# Fitting a minibinder to a helical surface of a tapeworm protein

The site on this target, a TPR_REGION domain-containing protein from Eucestoda, posed a mixed chemical problem. Aliphatic and aromatic side chains lay among basic ones, so a partner had to cover a greasy surface while accommodating positive charge.

Target sequence: MQIGLNHYINFQRGRIFEATGRLDEAKAMYESAISINPSHVKSLYGLASTLKQSEQYILAEQALRDALAIDSTNSRVWRLLGEVLSSAETSNDPASKAIATTALLSAIELEQTEPLESFYTLRLGVYCS

Starting binder sequence: MTIRERIREYVREAAKPPDDREDFFNAAFRRIVRDVRASGGDADELLERLDIFAEVAEEELAQ

The 63-residue binder faced the site with helices 2 and 3. Each design added mutations to the best binder so far, called the reference. All structures and changes in binding came from computation, not measurement.

## Helix 2 and its neighbours

Predicted binding strength for the p.Glu22Asp + p.Leu46Phe design was lower than for the starting reference. Binder Glu22 had hydrogen-bonded to target His40 and paired with target Lys42, while binder Leu46 lay against target Ile16. No reliable pose emerged, so either the shorter acid or the bulkier ring might have been responsible.

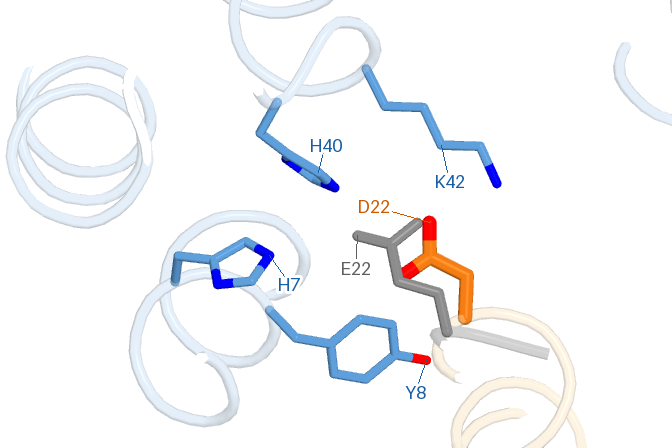
Binder p.Glu22Asp, with the old side chain gray and the new orange, beside target His7, Tyr8, His40 and Lys42 in blue. Here and below, any dashes link polar atoms that lie close in one sampled model; the text follows the consensus of the predictions, so the two can differ.

When introduced into the binder, p.Asn26Asp + p.Glu58Ala improved predicted binding, and both were carried forward. Binder Asp26 kept the amide's hydrogen bonds to target Tyr8, and position 58 remained peripheral. An acid might have suited nearby target Lys42, but neither mutation was tested alone.

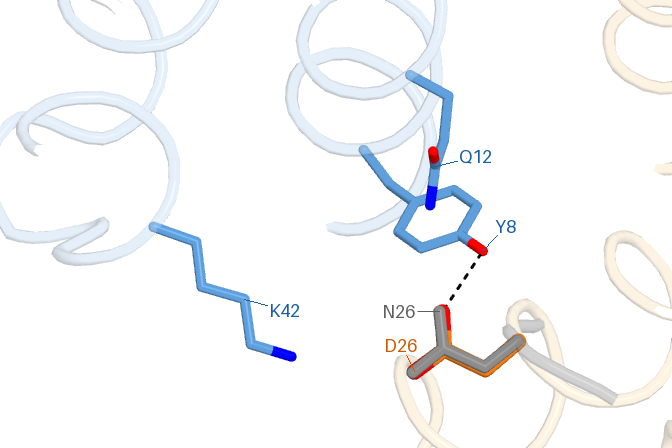
Binder p.Asn26Asp with target Tyr8, Gln12 and Lys42.

With p.Arg21Pro + p.Phe29Tyr swapped in, the design was predicted to bind much like the reference, which stayed. Binder Tyr29 kept the contact with target Gln12 and added target Tyr8, without evident benefit. Binder position 21 still only grazed target Met1.

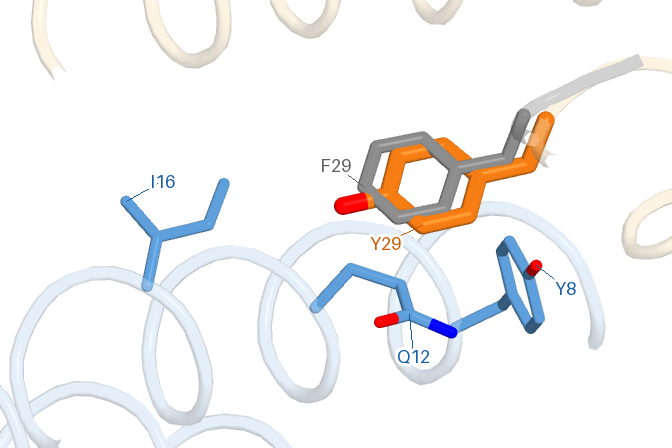
Binder p.Phe29Tyr with target Tyr8, Gln12 and Ile16.

Engineering in p.Phe25Met + p.Asp26Asn gave the target a looser predicted partner. The pose shifted, and binder Met25 held target Tyr8 but lost the ring's packing against target Leu5. Binder Asn26 retained its hydrogen bonds, suggesting that lost packing, lost charge or both mattered.

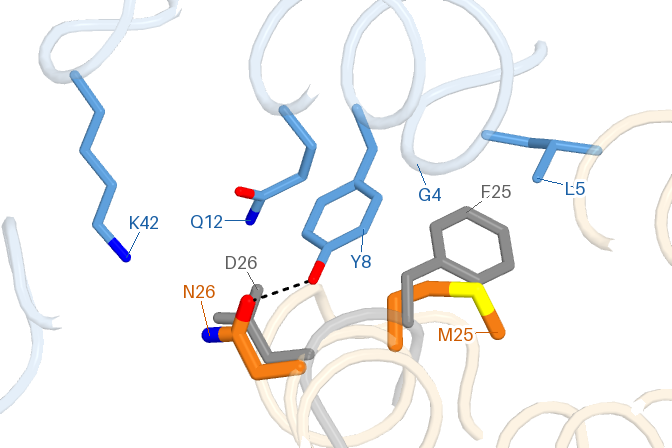
Binder p.Phe25Met + p.Asp26Asn near target Leu5, Tyr8 and Lys42, with the old binder laid onto the new pose.

Placed in the reference, p.Phe25Tyr + p.Asp51Trp shifted predicted binding very unfavorably. The complex could not be modelled with confidence. Tryptophan could not replace the salt bridge from binder Asp51 to target Arg13, a plausible cost, although this design could not separate it from the added hydroxyl at position 25.

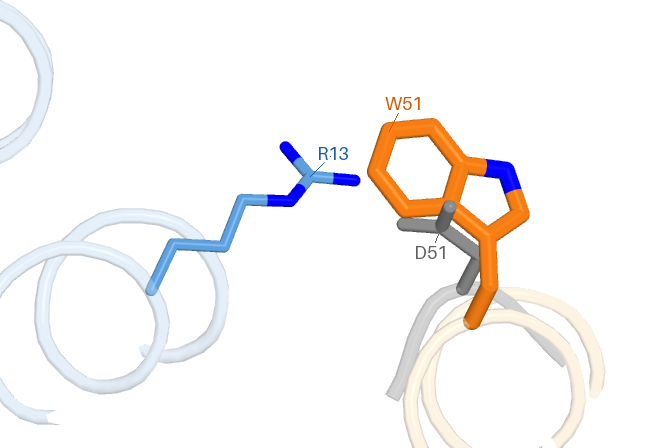
Binder p.Asp51Trp near target Arg13, with the variant laid onto the earlier pose.

## The margins of the interface

With p.Ala14Gly installed, the binder was computed to be equivalent, and the reference stood. The pose moved, but neither residue at this helix 1 position made steady contact with the target.

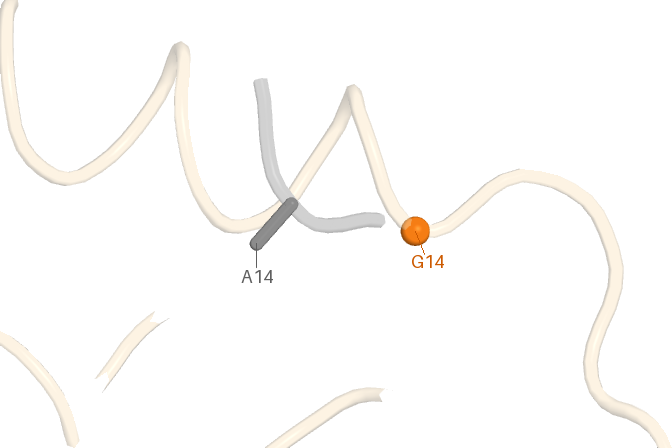
Binder p.Ala14Gly, with no target residue close enough to draw.

Predicted binding strength for p.Arg21Pro alone was level with the reference, so it was not kept. Proline, like arginine, merely brushed target Met1, suggesting that the positive charge contributed little.

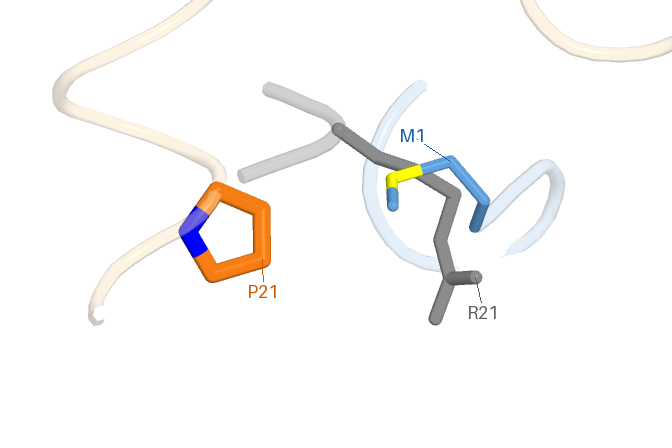
Binder p.Arg21Pro with target Met1.

Introducing p.Arg30Ser + p.Glu48Val improved modelled binding and established a new reference. Binder Ser30 lightly touched target Leu122, and binder Val48 had no steady partner. Elsewhere, binder Phe29 and Val33 gained packing against target Leu122 and Leu124, respectively. Removing the long arginine may have let helix 2 settle against this loop, though the credit belonged to the pair.

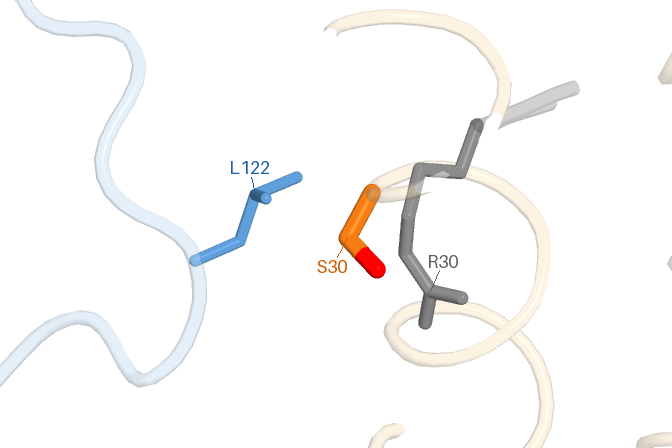
Binder p.Arg30Ser with target Leu122.

## The aromatic face of helix 2

Swapping in p.Phe25Leu + p.Phe29Thr left a weaker predicted binder. Binder Leu25 kept target Tyr8 but no longer covered target Gly4 and Leu5. Binder Thr29 hydrogen-bonded to target Tyr8, while packing against target Leu122 and Leu124 disappeared. New polar contacts, including a salt bridge from binder Asp26 to target Lys42, apparently could not repay the lost nonpolar burial.

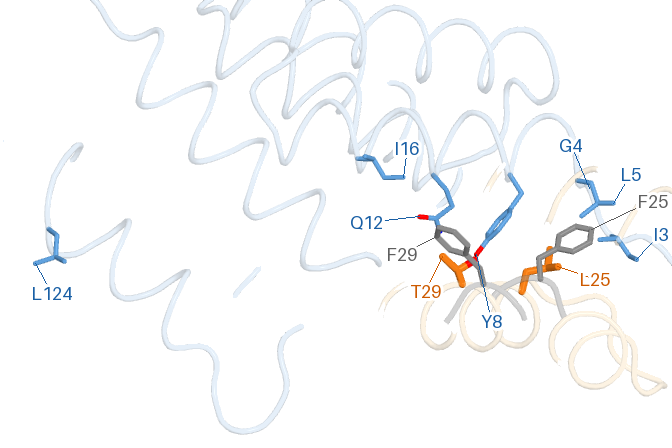
Binder p.Phe25Leu + p.Phe29Thr with target Gly4, Leu5, Tyr8, Gln12 and Leu124.

Once p.Phe25Met + p.Glu45Val was engineered in, the target was predicted to find the binder a looser partner. Binder Met25 reached target Leu5 and Tyr8 but not Gly4, and packing against target Leu122 and Leu124 was lost again. Binder position 45 made no steady contact, leaving the flexible methionine the likelier cause.

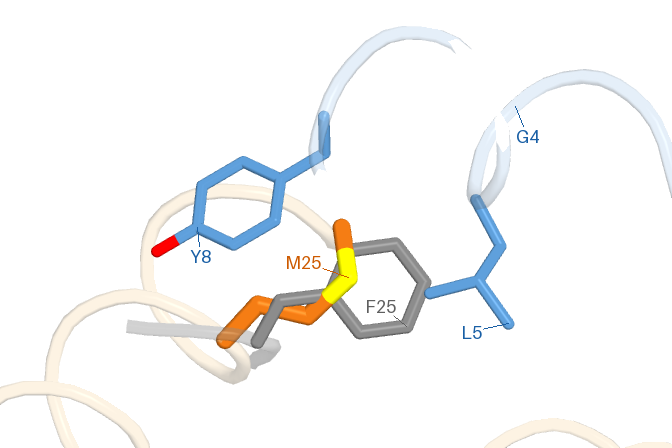
Binder p.Phe25Met with target Gly4, Leu5 and Tyr8.

Placing p.Phe25Tyr + p.Leu61Phe in the reference left predicted binding where it was, and neither was adopted. Binder Tyr25 rested on target Leu5 and Tyr8, though not Gly4, while position 61 still skimmed target Met1. Tyrosine thus seemed tolerable, pointing toward p.Asp51Trp as the source of the earlier large loss.

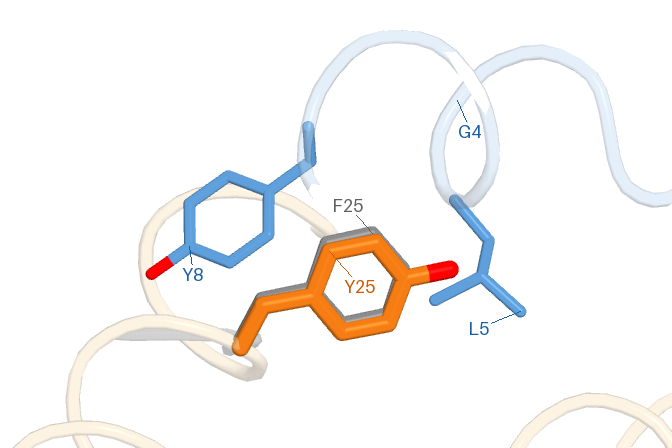
Binder p.Phe25Tyr with target Gly4, Leu5 and Tyr8.

## Helix 3 and the start of helix 2

With p.Arg21Lys + p.Ala43Val installed, the binder was predicted to be far inferior. Binder Lys21 had no steady contact. Binder Ala43 had sat lightly against target Ile16, Thr20 and Tyr127; valine pressed on Thr20, and packing was lost at target Arg13, Leu122 and Leu124. Since position 21 had tolerated proline, the branched valine seemed the likelier cause, perhaps acting as a wedge.

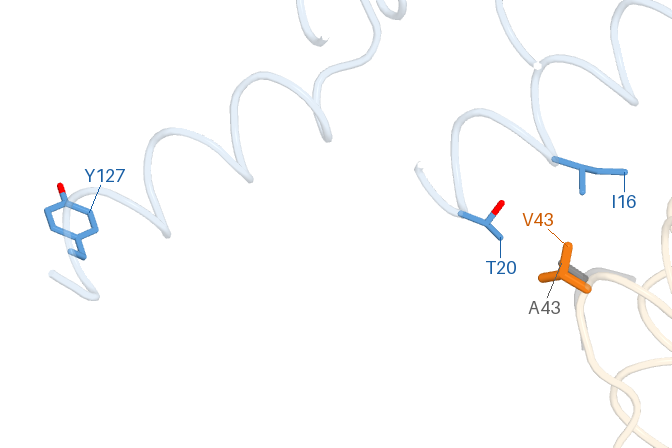
Binder p.Ala43Val with target Ile16, Thr20 and Tyr127.

Computed binding strength for p.Glu22Lys + p.Ala54Phe was far lower than for the reference. No dependable pose was found. Lysine put a positive charge where binder Glu22 had paired with target Lys42, and phenylalanine added bulk where binder Ala54 had met target Ile9. Repulsion and crowding were both plausible.

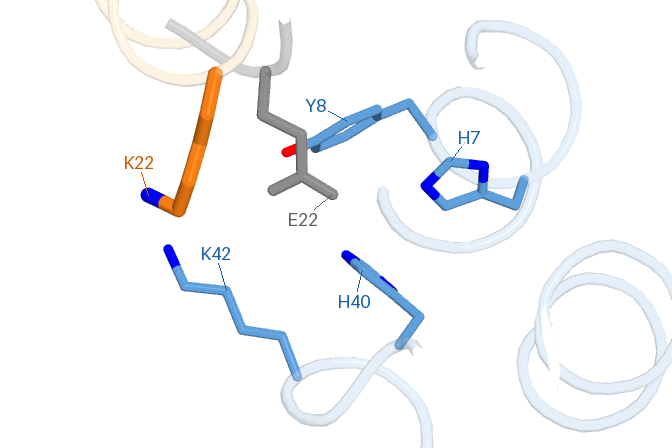
Binder p.Glu22Lys with target His7, Tyr8, His40 and Lys42.

When introduced together, p.Leu47Met + p.Leu50Asn impaired predicted binding. Binder Met47 preserved the contacts with target Arg13, Ile16 and Phe17. Binder Asn50, however, scarcely reached target Ile9, Gln12 and Arg13, which leucine had covered, and packing against target Leu122 and Leu124 lapsed. A polar amide probably suited this greasy stretch poorly, because burying it costs favorable interactions with water.

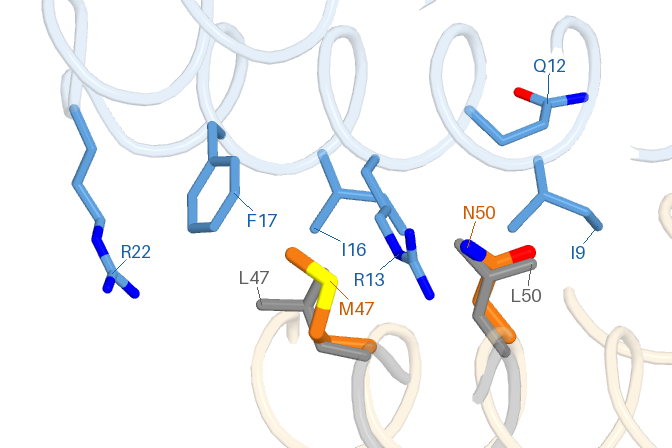
Binder p.Leu47Met + p.Leu50Asn with target Ile9, Gln12, Arg13, Ile16 and Phe17.

## The first loop and the adjoining turns of helix 2

Swapping in p.Pro18Glu produced a stronger predicted binder, which became the reference. Neither loop residue contacted the target steadily, and binder Phe29 even lost its packing against target Leu122, so the contacts did not explain the gain. Greater backbone freedom or long-range attraction to the basic site remained possibilities.

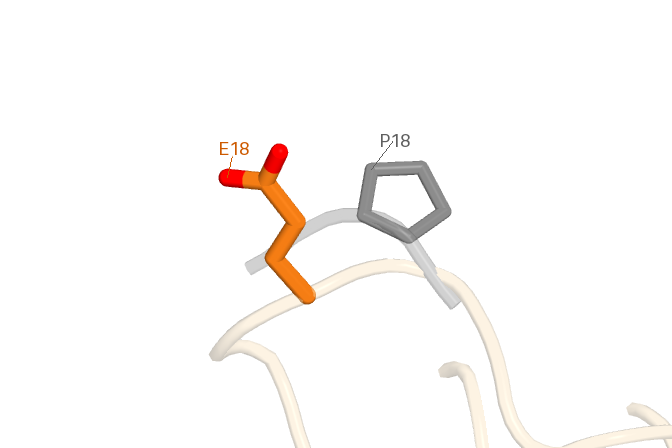
Binder p.Pro18Glu, with the old binder laid onto the new pose and no target residue close enough to draw.

Engineering p.Phe25Met + p.Leu61Ala into this reference made a looser partner in the prediction. Binder Met25 contacted target Ile3, Leu5 and Tyr8 but gave up Gly4, and binder Phe53 lost its packing against target Tyr8. Binder Ala61 only grazed target Met1. Methionine could reach this surface, but apparently did not replace a flat ring.

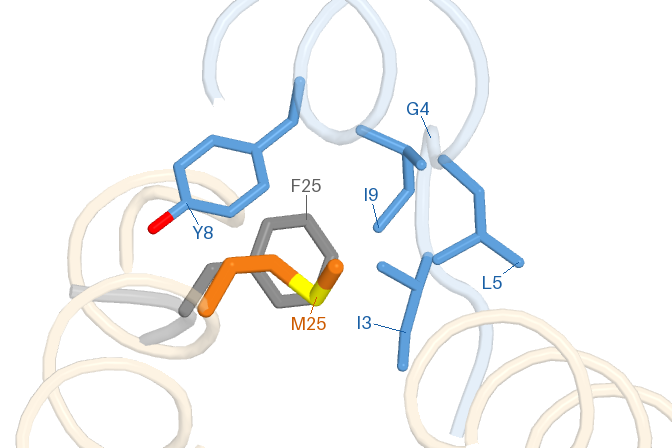
Binder p.Phe25Met with target Ile3, Gly4, Leu5, Tyr8 and Ile9.

Placed in the same reference, p.Phe25Met + p.Glu45Val shifted predicted binding unfavorably, as it had before. Binder Met25 again kept target Leu5 and Tyr8 without Gly4, and binder Val45 found no steady partner. The altered loop had not rescued this pair.

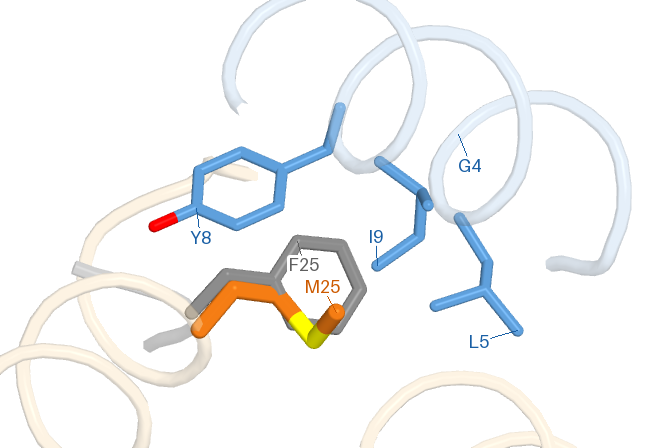
Binder p.Phe25Met with target Gly4, Leu5, Tyr8 and Ile9.

## The whole interface

The best design carried p.Pro18Glu + p.Asn26Asp + p.Arg30Ser + p.Glu48Val + p.Glu58Ala. Its predicted binding was far better than that of the start, and its interface was modelled with confidence.

Final binder sequence: MTIRERIREYVREAAKPEDDREDFFDAAFSRIVRDVRASGGDADELLVRLDIFAEVAAEELAQ

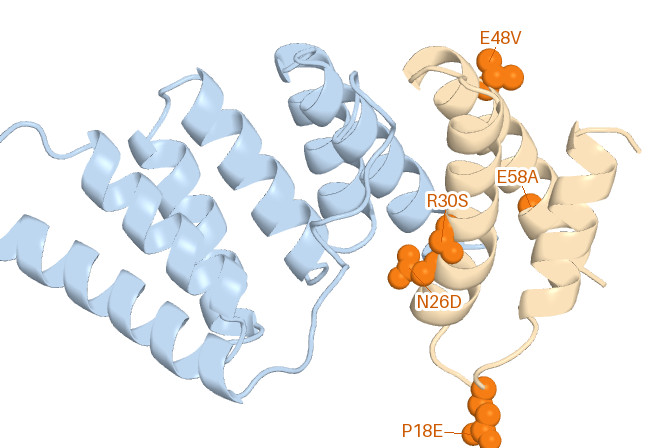
The final complex, with the target pale blue, the binder pale orange and side chains that differ from the start as orange spheres.

The predictions favored a nonpolar centre bordered by acids. On binder helix 2, that meant aromatic rings at position 25, over target Leu5 and Tyr8, and probably at 29, against target Gln12, with binder Val33 meeting target Leu124. On helix 3, binder Leu46, Leu47, Leu50 and Phe53 covered the target helix from Tyr8 to Phe17. Around them, binder Glu22 and Asp26 paired with target Lys42, binder Asp44 with target Arg22, and binder Asp51 with target Arg13.

Because most mutations came in pairs, individual preferences remained inferences. The predictions disfavored binders that lost the ring at 25, made 50 polar, enlarged the alanines at 43 or 54, or replaced the acids at 22 or 51. They favored keeping the nonpolar centre intact while adjusting the residues around it.